# Mutating a nanobody against a plasmid maintenance system killer protein

The target, from Alphaproteobacteria: MEIESITDKALRRFFETGNAKGLVGDVNRLRKMLAFIAAAGSLDELSVPPNYGLHPLTGDRSGIWSMTVTRNWRLTVSINDEGALTDLNLEDYHGA

The starting nanobody (VHH): QVQLVETGGGLVQPGGSLRLSCAASGFNFSVFRFGWARQVPGKGLEWVSYIRVRGSSGYQSSVKGRFTISRDNAKSTVYLQMNSLKPEDTAVYYCARYSINRTDLRSVGSLDYWGQGTQVTVSS

The predicted pose of the binder on its target:
Amino acid sequence: MEIESITDKALRRFFETGNAKGLVGDVNRLRKMLAFIAAAGSLDELSVPPNYGLHPLTGDRSGIWSMTVTRNWRLTVSINDEGALTDLNLEDYHGA
Amino acid sequence: QVQLVETGGGLVQPGGSLRLSCAASGFNFSVFRFGWARQVPGKGLEWVSYIRVRGSSGYQSSVKGRFTISRDNAKSTVYLQMNSLKPEDTAVYYCARYSINRTDLRSVGSLDYWGQGTQVTVSS
Repeated sequence: MEIESITDKALRRFFETGNAKGLVGDVNRLRKMLAFIAAAGSLDELSVPPNYGLHPLTGDRSGIWSMTVTRNWRLTVSINDEGALTDLNLEDYHGA
Repeated sequence: QVQLVETGGGLVQPGGSLRLSCAASGFNFSVFRFGWARQVPGKGLEWVSYIRVRGSSGYQSSVKGRFTISRDNAKSTVYLQMNSLKPEDTAVYYCARYSINRTDLRSVGSLDYWGQGTQVTVSS
């Protein structure tokens, strides 16, 4: 899927250049996840790896999807009308 | 190292055709958007065309219908097919990669890595 925007500055630099300075979570897992996300043809393909835990958020965060990077870190993303991924972000998770 | 190398420029008569190639290396080609820009003698850079990850494209009005941008992910290459060339198309043509988070694909300000350019001269 096309990644159109990335909110987290360190994640954006890592995606654009491979430079992992300041990147939190697990760099090797993020590399594999980003490669998989970019190669996937649809949201349905993103749901296939069970350890990513892809699920929609609810309430105030409706329209946002979440994936598990580590125990404490999530990748979140929205999908626009053209099927591109927007506002890809790396979020600190505290049982929410 | 991110690297873009343009080839295929040259001298052509008005009404003629050229195909520019842009070979990319040092990054995952298939996940980025690309564009062509040109430097017209005595003027600034102007945006020419873009191609998105899935192949949808856009063109500056002065080249629409005459130029076709394409990409081949297997070869990590972007192309610009230029038909019905006019003297006003004379320029140095640059291939470039779009920055993530830049939504204005019709702006050269959205391009972050550039090739060294190839000269296209349209003259009788």

The site combines the target's N-terminal loop, including acidic Glu2 and Glu4, with a helix carrying Arg12, Phe15, Glu16 and Thr17. Initially, binder Arg33, Arg52 and Val53 surround Glu2, binder Val31 and Phe32 meet Phe15, and binder Ile100 spans loop and helix. Numbering is sequential along each chain, not by an antibody scheme.

All structures are computed rather than measured, and changes in binding reflect how a model rates each variant's interface. Each mutant is built on and compared with the current lead, at first the starting nanobody.

## R52Y

Predicted affinity falls sharply with R52Y. In CDR2, Arg52 forms salt bridges with target Glu2 and Glu4. Tyrosine is neutral, so losing the charge pairing probably explains why the mutant cannot be placed reliably.

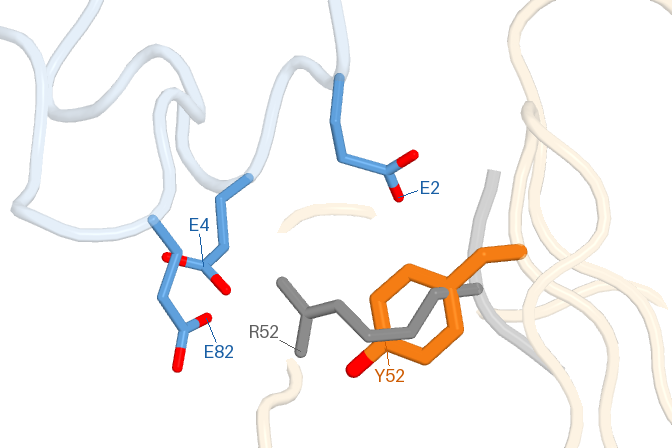
R52Y, with the old side chain gray, the new one orange, and target Glu2, Glu4 and Glu82 blue. In every panel, a dashed line is a polar contact in that particular model; the text follows the consensus of the predictions, so the two can differ.

## N101T

N101T also causes a large fall in predicted affinity. Asn101, in CDR3, lies against target Ser5 and hydrogen bonds to the backbone of Glu4 and Ile6. Shorter, branched threonine may fit this loop poorly, though there is no dependable pose to check.

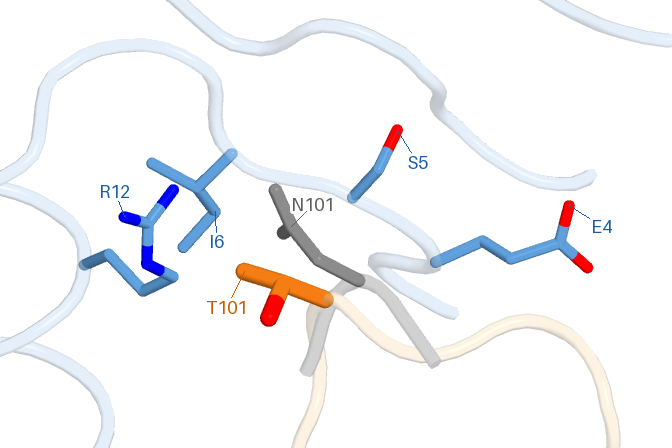
N101T overlaid on the earlier design's pose, beside target Glu4, Ser5, Ile6 and Arg12.

## F32V/R33N/I100Y

With F32V/R33N/I100Y, predicted affinity drops steeply. The mutations shrink the CDR1 side chain meeting target Phe15 and Glu16, remove a positive charge beside Glu2, and put a bulky ring between loop and helix. The pose becomes uncertain, and no single mutation can be blamed.

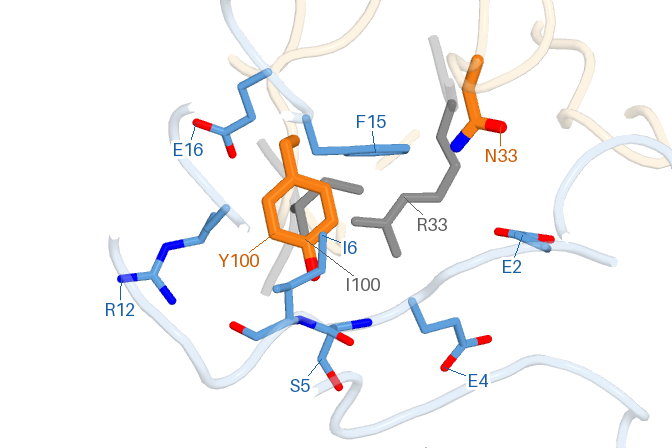
I100Y and R33N with target Glu2, Ile6, Phe15 and Glu16.

## R54F/I100N/D112H

R54F/I100N/D112H lowers predicted affinity greatly. In the lead, Arg54 of CDR2 only grazes the target, Asp112 of CDR3 sits near the like charge of target Glu16, and Ile100 touches target Ile6 and Phe15. Losing that hydrophobic contact could outweigh any relief of repulsion, but no reliable structure tests this.

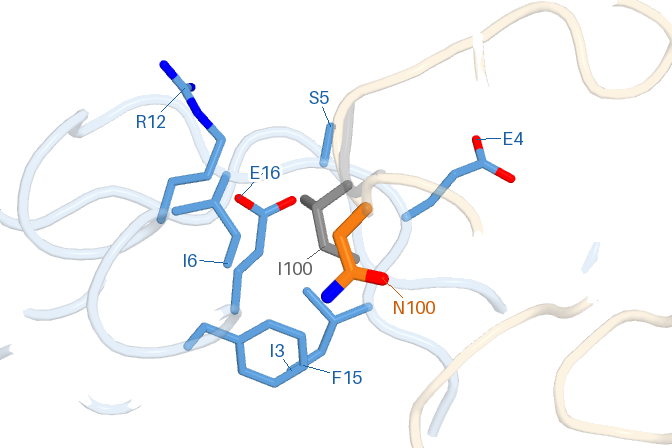
I100N superimposed on the earlier design's pose, with target Ile6, Arg12, Phe15 and Glu16.

## V31R

Predicted affinity rises with V31R. Val31 in CDR1 touches target Phe15 and Ala38, whereas arginine lies along Phe15 and hydrogen bonds to its backbone. A long side chain with a donor at its tip apparently suits this spot, even though binder Phe32 leaves Phe15 and binder Arg97 loses its bond to the Glu16 backbone. This mutant becomes the current lead.

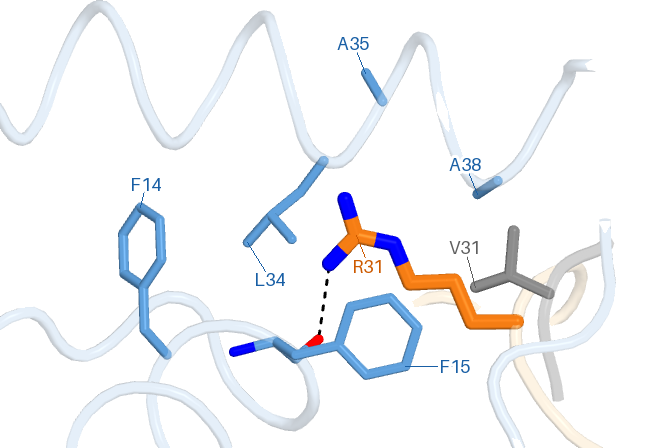
V31R with target Phe14, Phe15, Ala35 and Ala38.

## N28I/F32L/N101S

Under N28I/F32L/N101S, predicted affinity falls. In CDR1, Asn28 has no steady partner, while Ile28 contacts target Glu16 and Thr17; Leu32, however, only brushes Glu16. Ser101 rests against target Arg12 in place of asparagine's bonds to the loop, and binder Val53 loses a backbone hydrogen bond to Glu2. These losses may outweigh the gains, which include a salt bridge from binder Arg97 to Glu16.

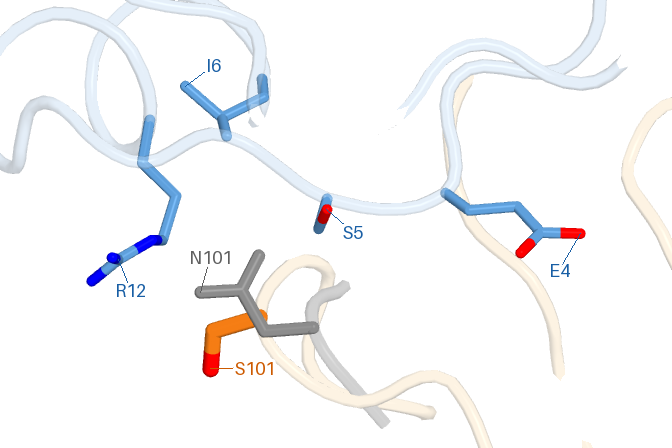
N101S beside target Glu4, Ser5, Ile6 and Arg12.

## R31F/F32N/I100N

R31F/F32N/I100N sends predicted affinity far down, leaving no trustworthy pose. Phe31 cannot reproduce arginine's hydrogen bond to target Phe15, and asparagines replace hydrophobic side chains that both touch target Glu16. Any of these changes could contribute.

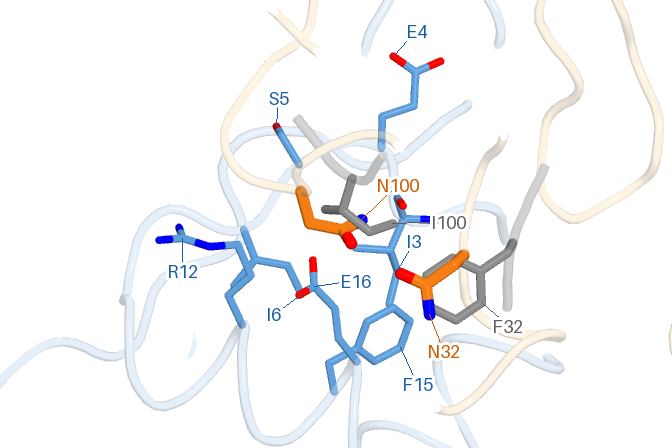
I100N and F32N with target Ile6, Arg12, Phe15 and Glu16.

## N28I

On its own, N28I reduces predicted affinity. The previously unengaged position again gains contact with target Glu16 and Thr17, plus a main-chain hydrogen bond with Glu16. But binder Val53 loses its bond to Glu2 and binder Ile100 leaves Arg12, suggesting that the local gain costs fit elsewhere.

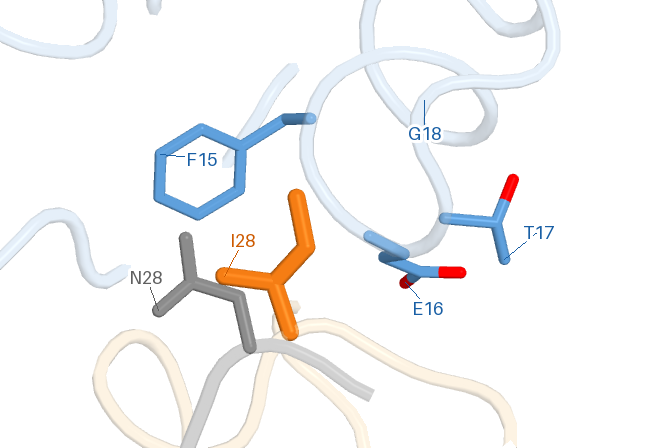
N28I near target Phe15, Glu16, Thr17 and Gly18.

## F32L

Predicted affinity also falls with F32L alone. Leucine keeps the ring's contact with target Glu16, and binder Asn28 now engages the helix. Meanwhile target Glu2 loses its salt bridge to Arg33 and its hydrogen bond to Val53, which may be the greater effect.

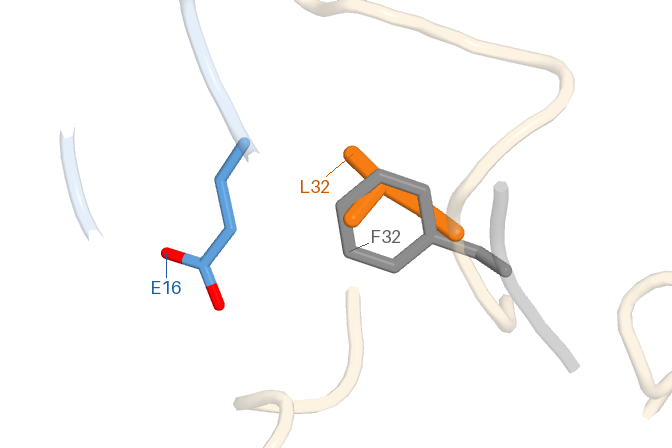
F32L beside target Glu16.

## I100L

I100L brings predicted affinity down. Leucine keeps isoleucine's contacts with target Arg12 and Glu16, reaches Phe15, and pairs its backbone with that of Ile6. Although binder Arg33 gains Glu4, binder Asn101 loses its hold on Glu4, Ser5 and Ile6, a plausible source of the decline.

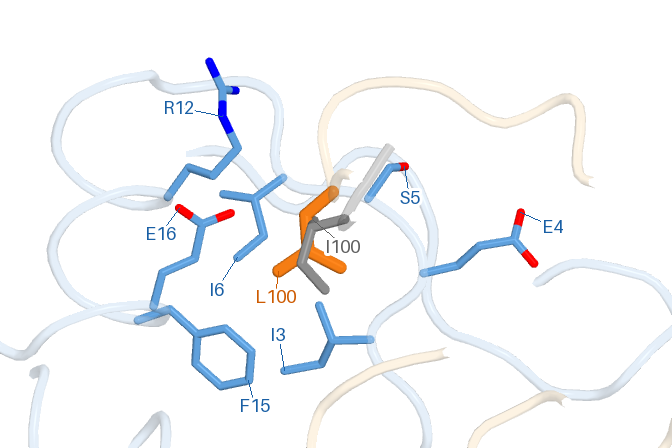
I100L among target Ser5, Ile6, Arg12, Phe15 and Glu16.

## N28I/F32L/I100L

Combined as N28I/F32L/I100L, the same mutations raise predicted affinity. Ile28 and Leu100 form main-chain hydrogen bonds with target Glu16 and Ile6 respectively, and Leu32 stays against Glu16. Binder Arg33 adds a bond to the Glu4 backbone, and binder Arg97 a salt bridge to Glu16, while Val53 and Asn101 give up backbone bonds to the target loop.

Each mutation is unfavorable alone, so the gain belongs to the combination, perhaps because it engages helix and loop well at once. This mutant, which retains Arg31, becomes the current lead.

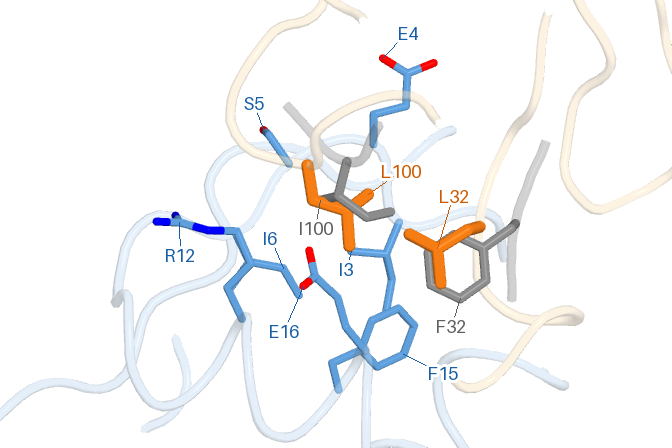
I100L and F32L with target Glu4, Ile6, Arg12, Phe15 and Glu16.

## F27Y/N101D/T103G

Predicted affinity declines with F27Y/N101D/T103G. Binder positions 27 in CDR1 and 101 in CDR3 make only glancing contact before and after, and 103 has no lasting partner. The contacts do not explain this result.

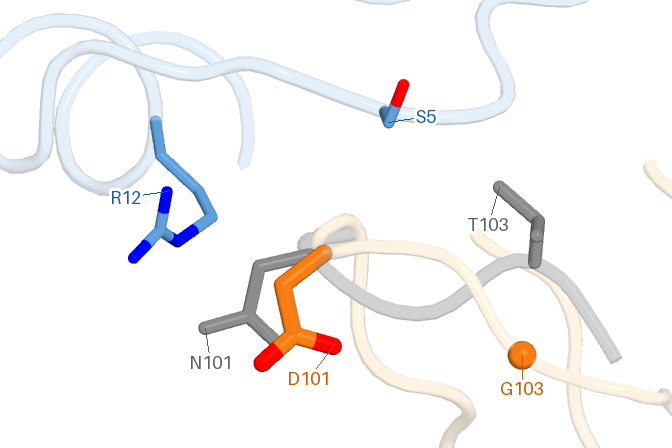
N101D and T103G with target Ser5 and Arg12.

## L100V

L100V lowers predicted affinity. The smaller valine still touches loop and helix, but loses target Arg12 and the backbone pairing with Ile6. Binder Asn101 returns to the loop while binder Arg33 loses contacts with Glu2 and Glu4, apparently a poor exchange here.

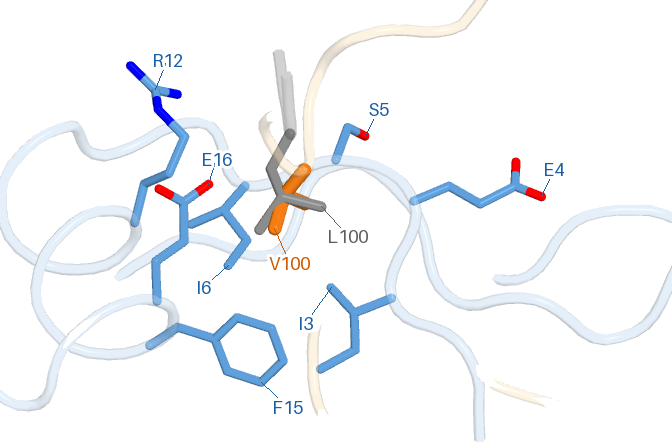
L100V among target Ile3, Glu4, Ile6, Phe15 and Glu16.

## L100I

The reversion L100I costs predicted affinity too. Isoleucine covers much the same surface as leucine, but again the backbone pairing with target Ile6 goes, and Arg33 releases target Glu4. Isoleucine and valine both branch next to the backbone, which may suit this lead's arrangement less well.

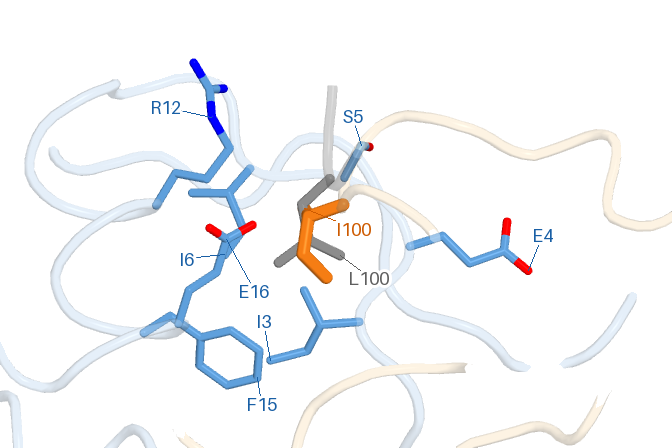
L100I among target Glu4, Ser5, Ile6, Arg12 and Phe15.

## R31I/N101E/R106G

A large fall in predicted affinity follows R31I/N101E/R106G, and no clear pose emerges. Of the replaced residues, only Arg31 makes firm contact, with target Phe15; Asn101 and Arg106 in CDR3 make little or none. All three mutations also make the binder more negative, which an acidic site may disfavor.

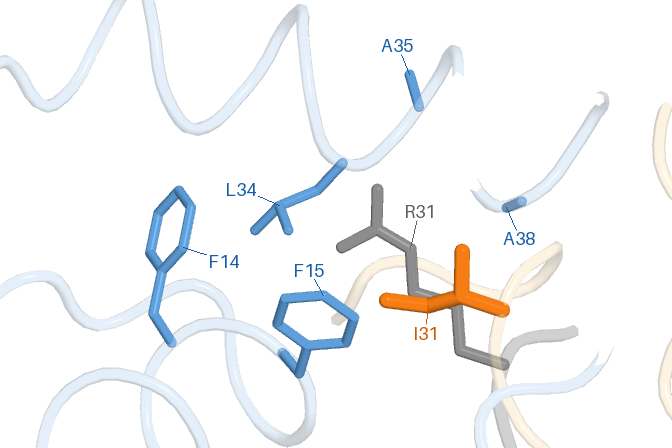
R31I with target Phe14, Phe15, Leu34 and Ala38.

## R31V

Predicted affinity plunges with the reversion R31V. Valine's side chain cannot hydrogen bond to the backbone of target Phe15, and the mutant finds no reliable placement. Since the starting design accommodates valine, the current lead seems to depend more heavily on that bond.

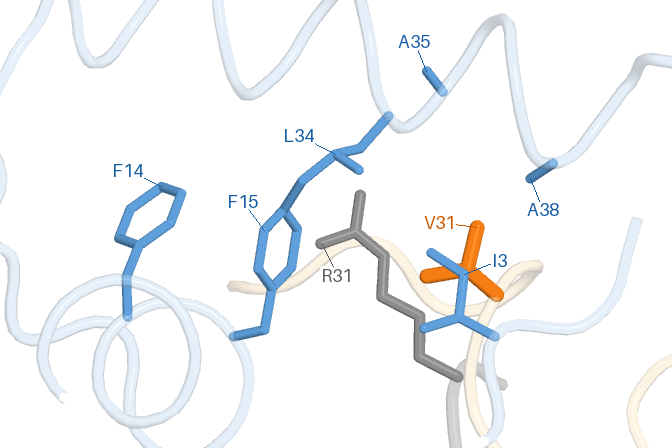
R31V near target Ile3, Phe14, Phe15 and Ala38.

## L100D

L100D cuts predicted affinity severely and leaves the pose unresolved. Leucine nestles against target Ile6 and Phe15, flanked by Glu4 and Glu16. Aspartate would bring a negative charge among these hydrophobic and acidic neighbors, probably a mismatch with both.

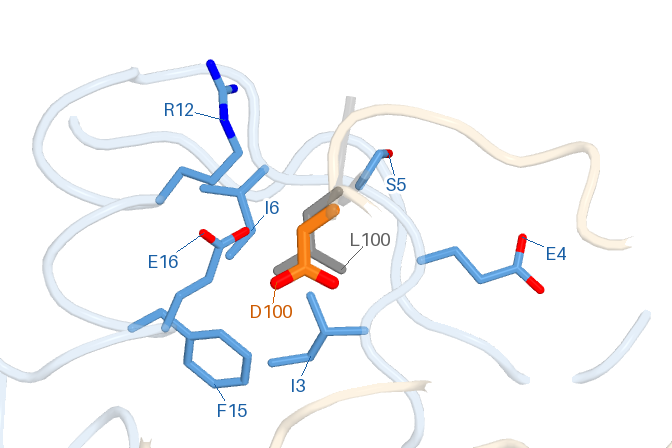
L100D with target Glu4, Ile6, Phe15 and Glu16.

## R31I

With R31I alone, predicted affinity falls far below the lead's, again without a credible pose. Isoleucine offers more hydrophobic surface than valine but likewise lacks a side-chain donor for target Phe15. Arginine's reach, hydrogen bond or charge therefore seems to matter.

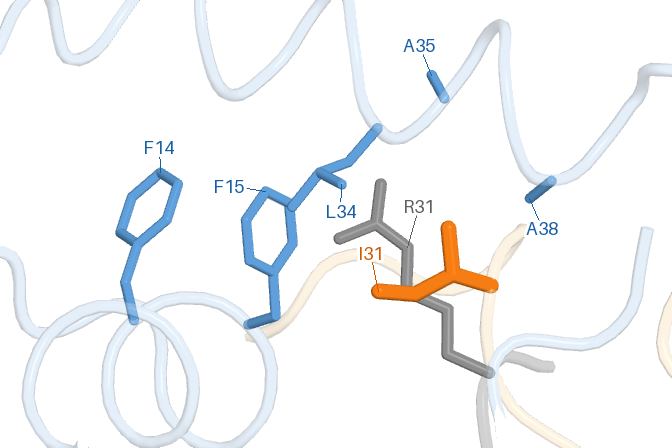
R31I beside target Phe14, Phe15, Ala35 and Ala38.

## N28I/V31R/F32L/I100L

The best design overall carries N28I/V31R/F32L/I100L. Its predicted affinity is far above the starting nanobody's, and its interface is modelled with moderate confidence.

Final sequence: QVQLVETGGGLVQPGGSLRLSCAASGFIFSRLRFGWARQVPGKGLEWVSYIRVRGSSGYQSSVKGRFTISRDNAKSTVYLQMNSLKPEDTAVYYCARYSLNRTDLRSVGSLDYWGQGTQVTVSS

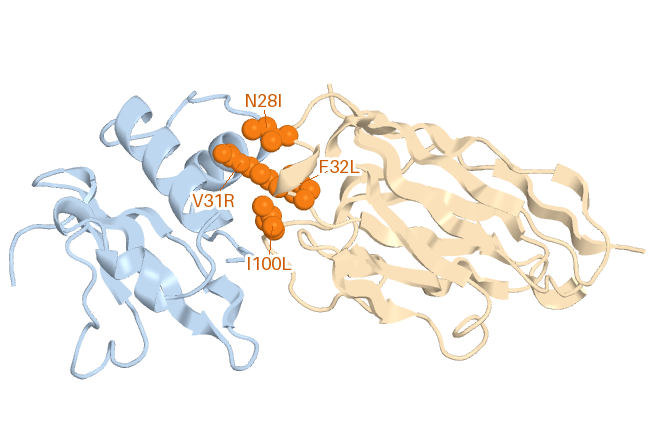
The whole final complex, with the target pale blue, the binder pale orange, and side chains that differ from the start as orange spheres.

## What this target wants from a binder

At the target helix, the predictions favor arginine at binder position 31, bonded to the backbone of Phe15. Between helix and loop they favor an aliphatic side chain at 100. Leucine is preferred there when Ile28 and Leu32 lie against target Glu16, whereas isoleucine does better alongside Asn28 and Phe32, so these positions are best chosen together.

The target's acidic residues are met by positive charge: binder Arg33 pairs with Glu2, Arg52 with Glu2, Glu4 and Glu82, and Arg97 with Glu16.

The predictions disfavor tyrosine at 52, short hydrophobic replacements for Arg31, a negative charge at 100, and threonine at 101 while asparagine there holds the target loop. They also caution against gaining contact with the helix at the expense of Glu2 and its neighbors.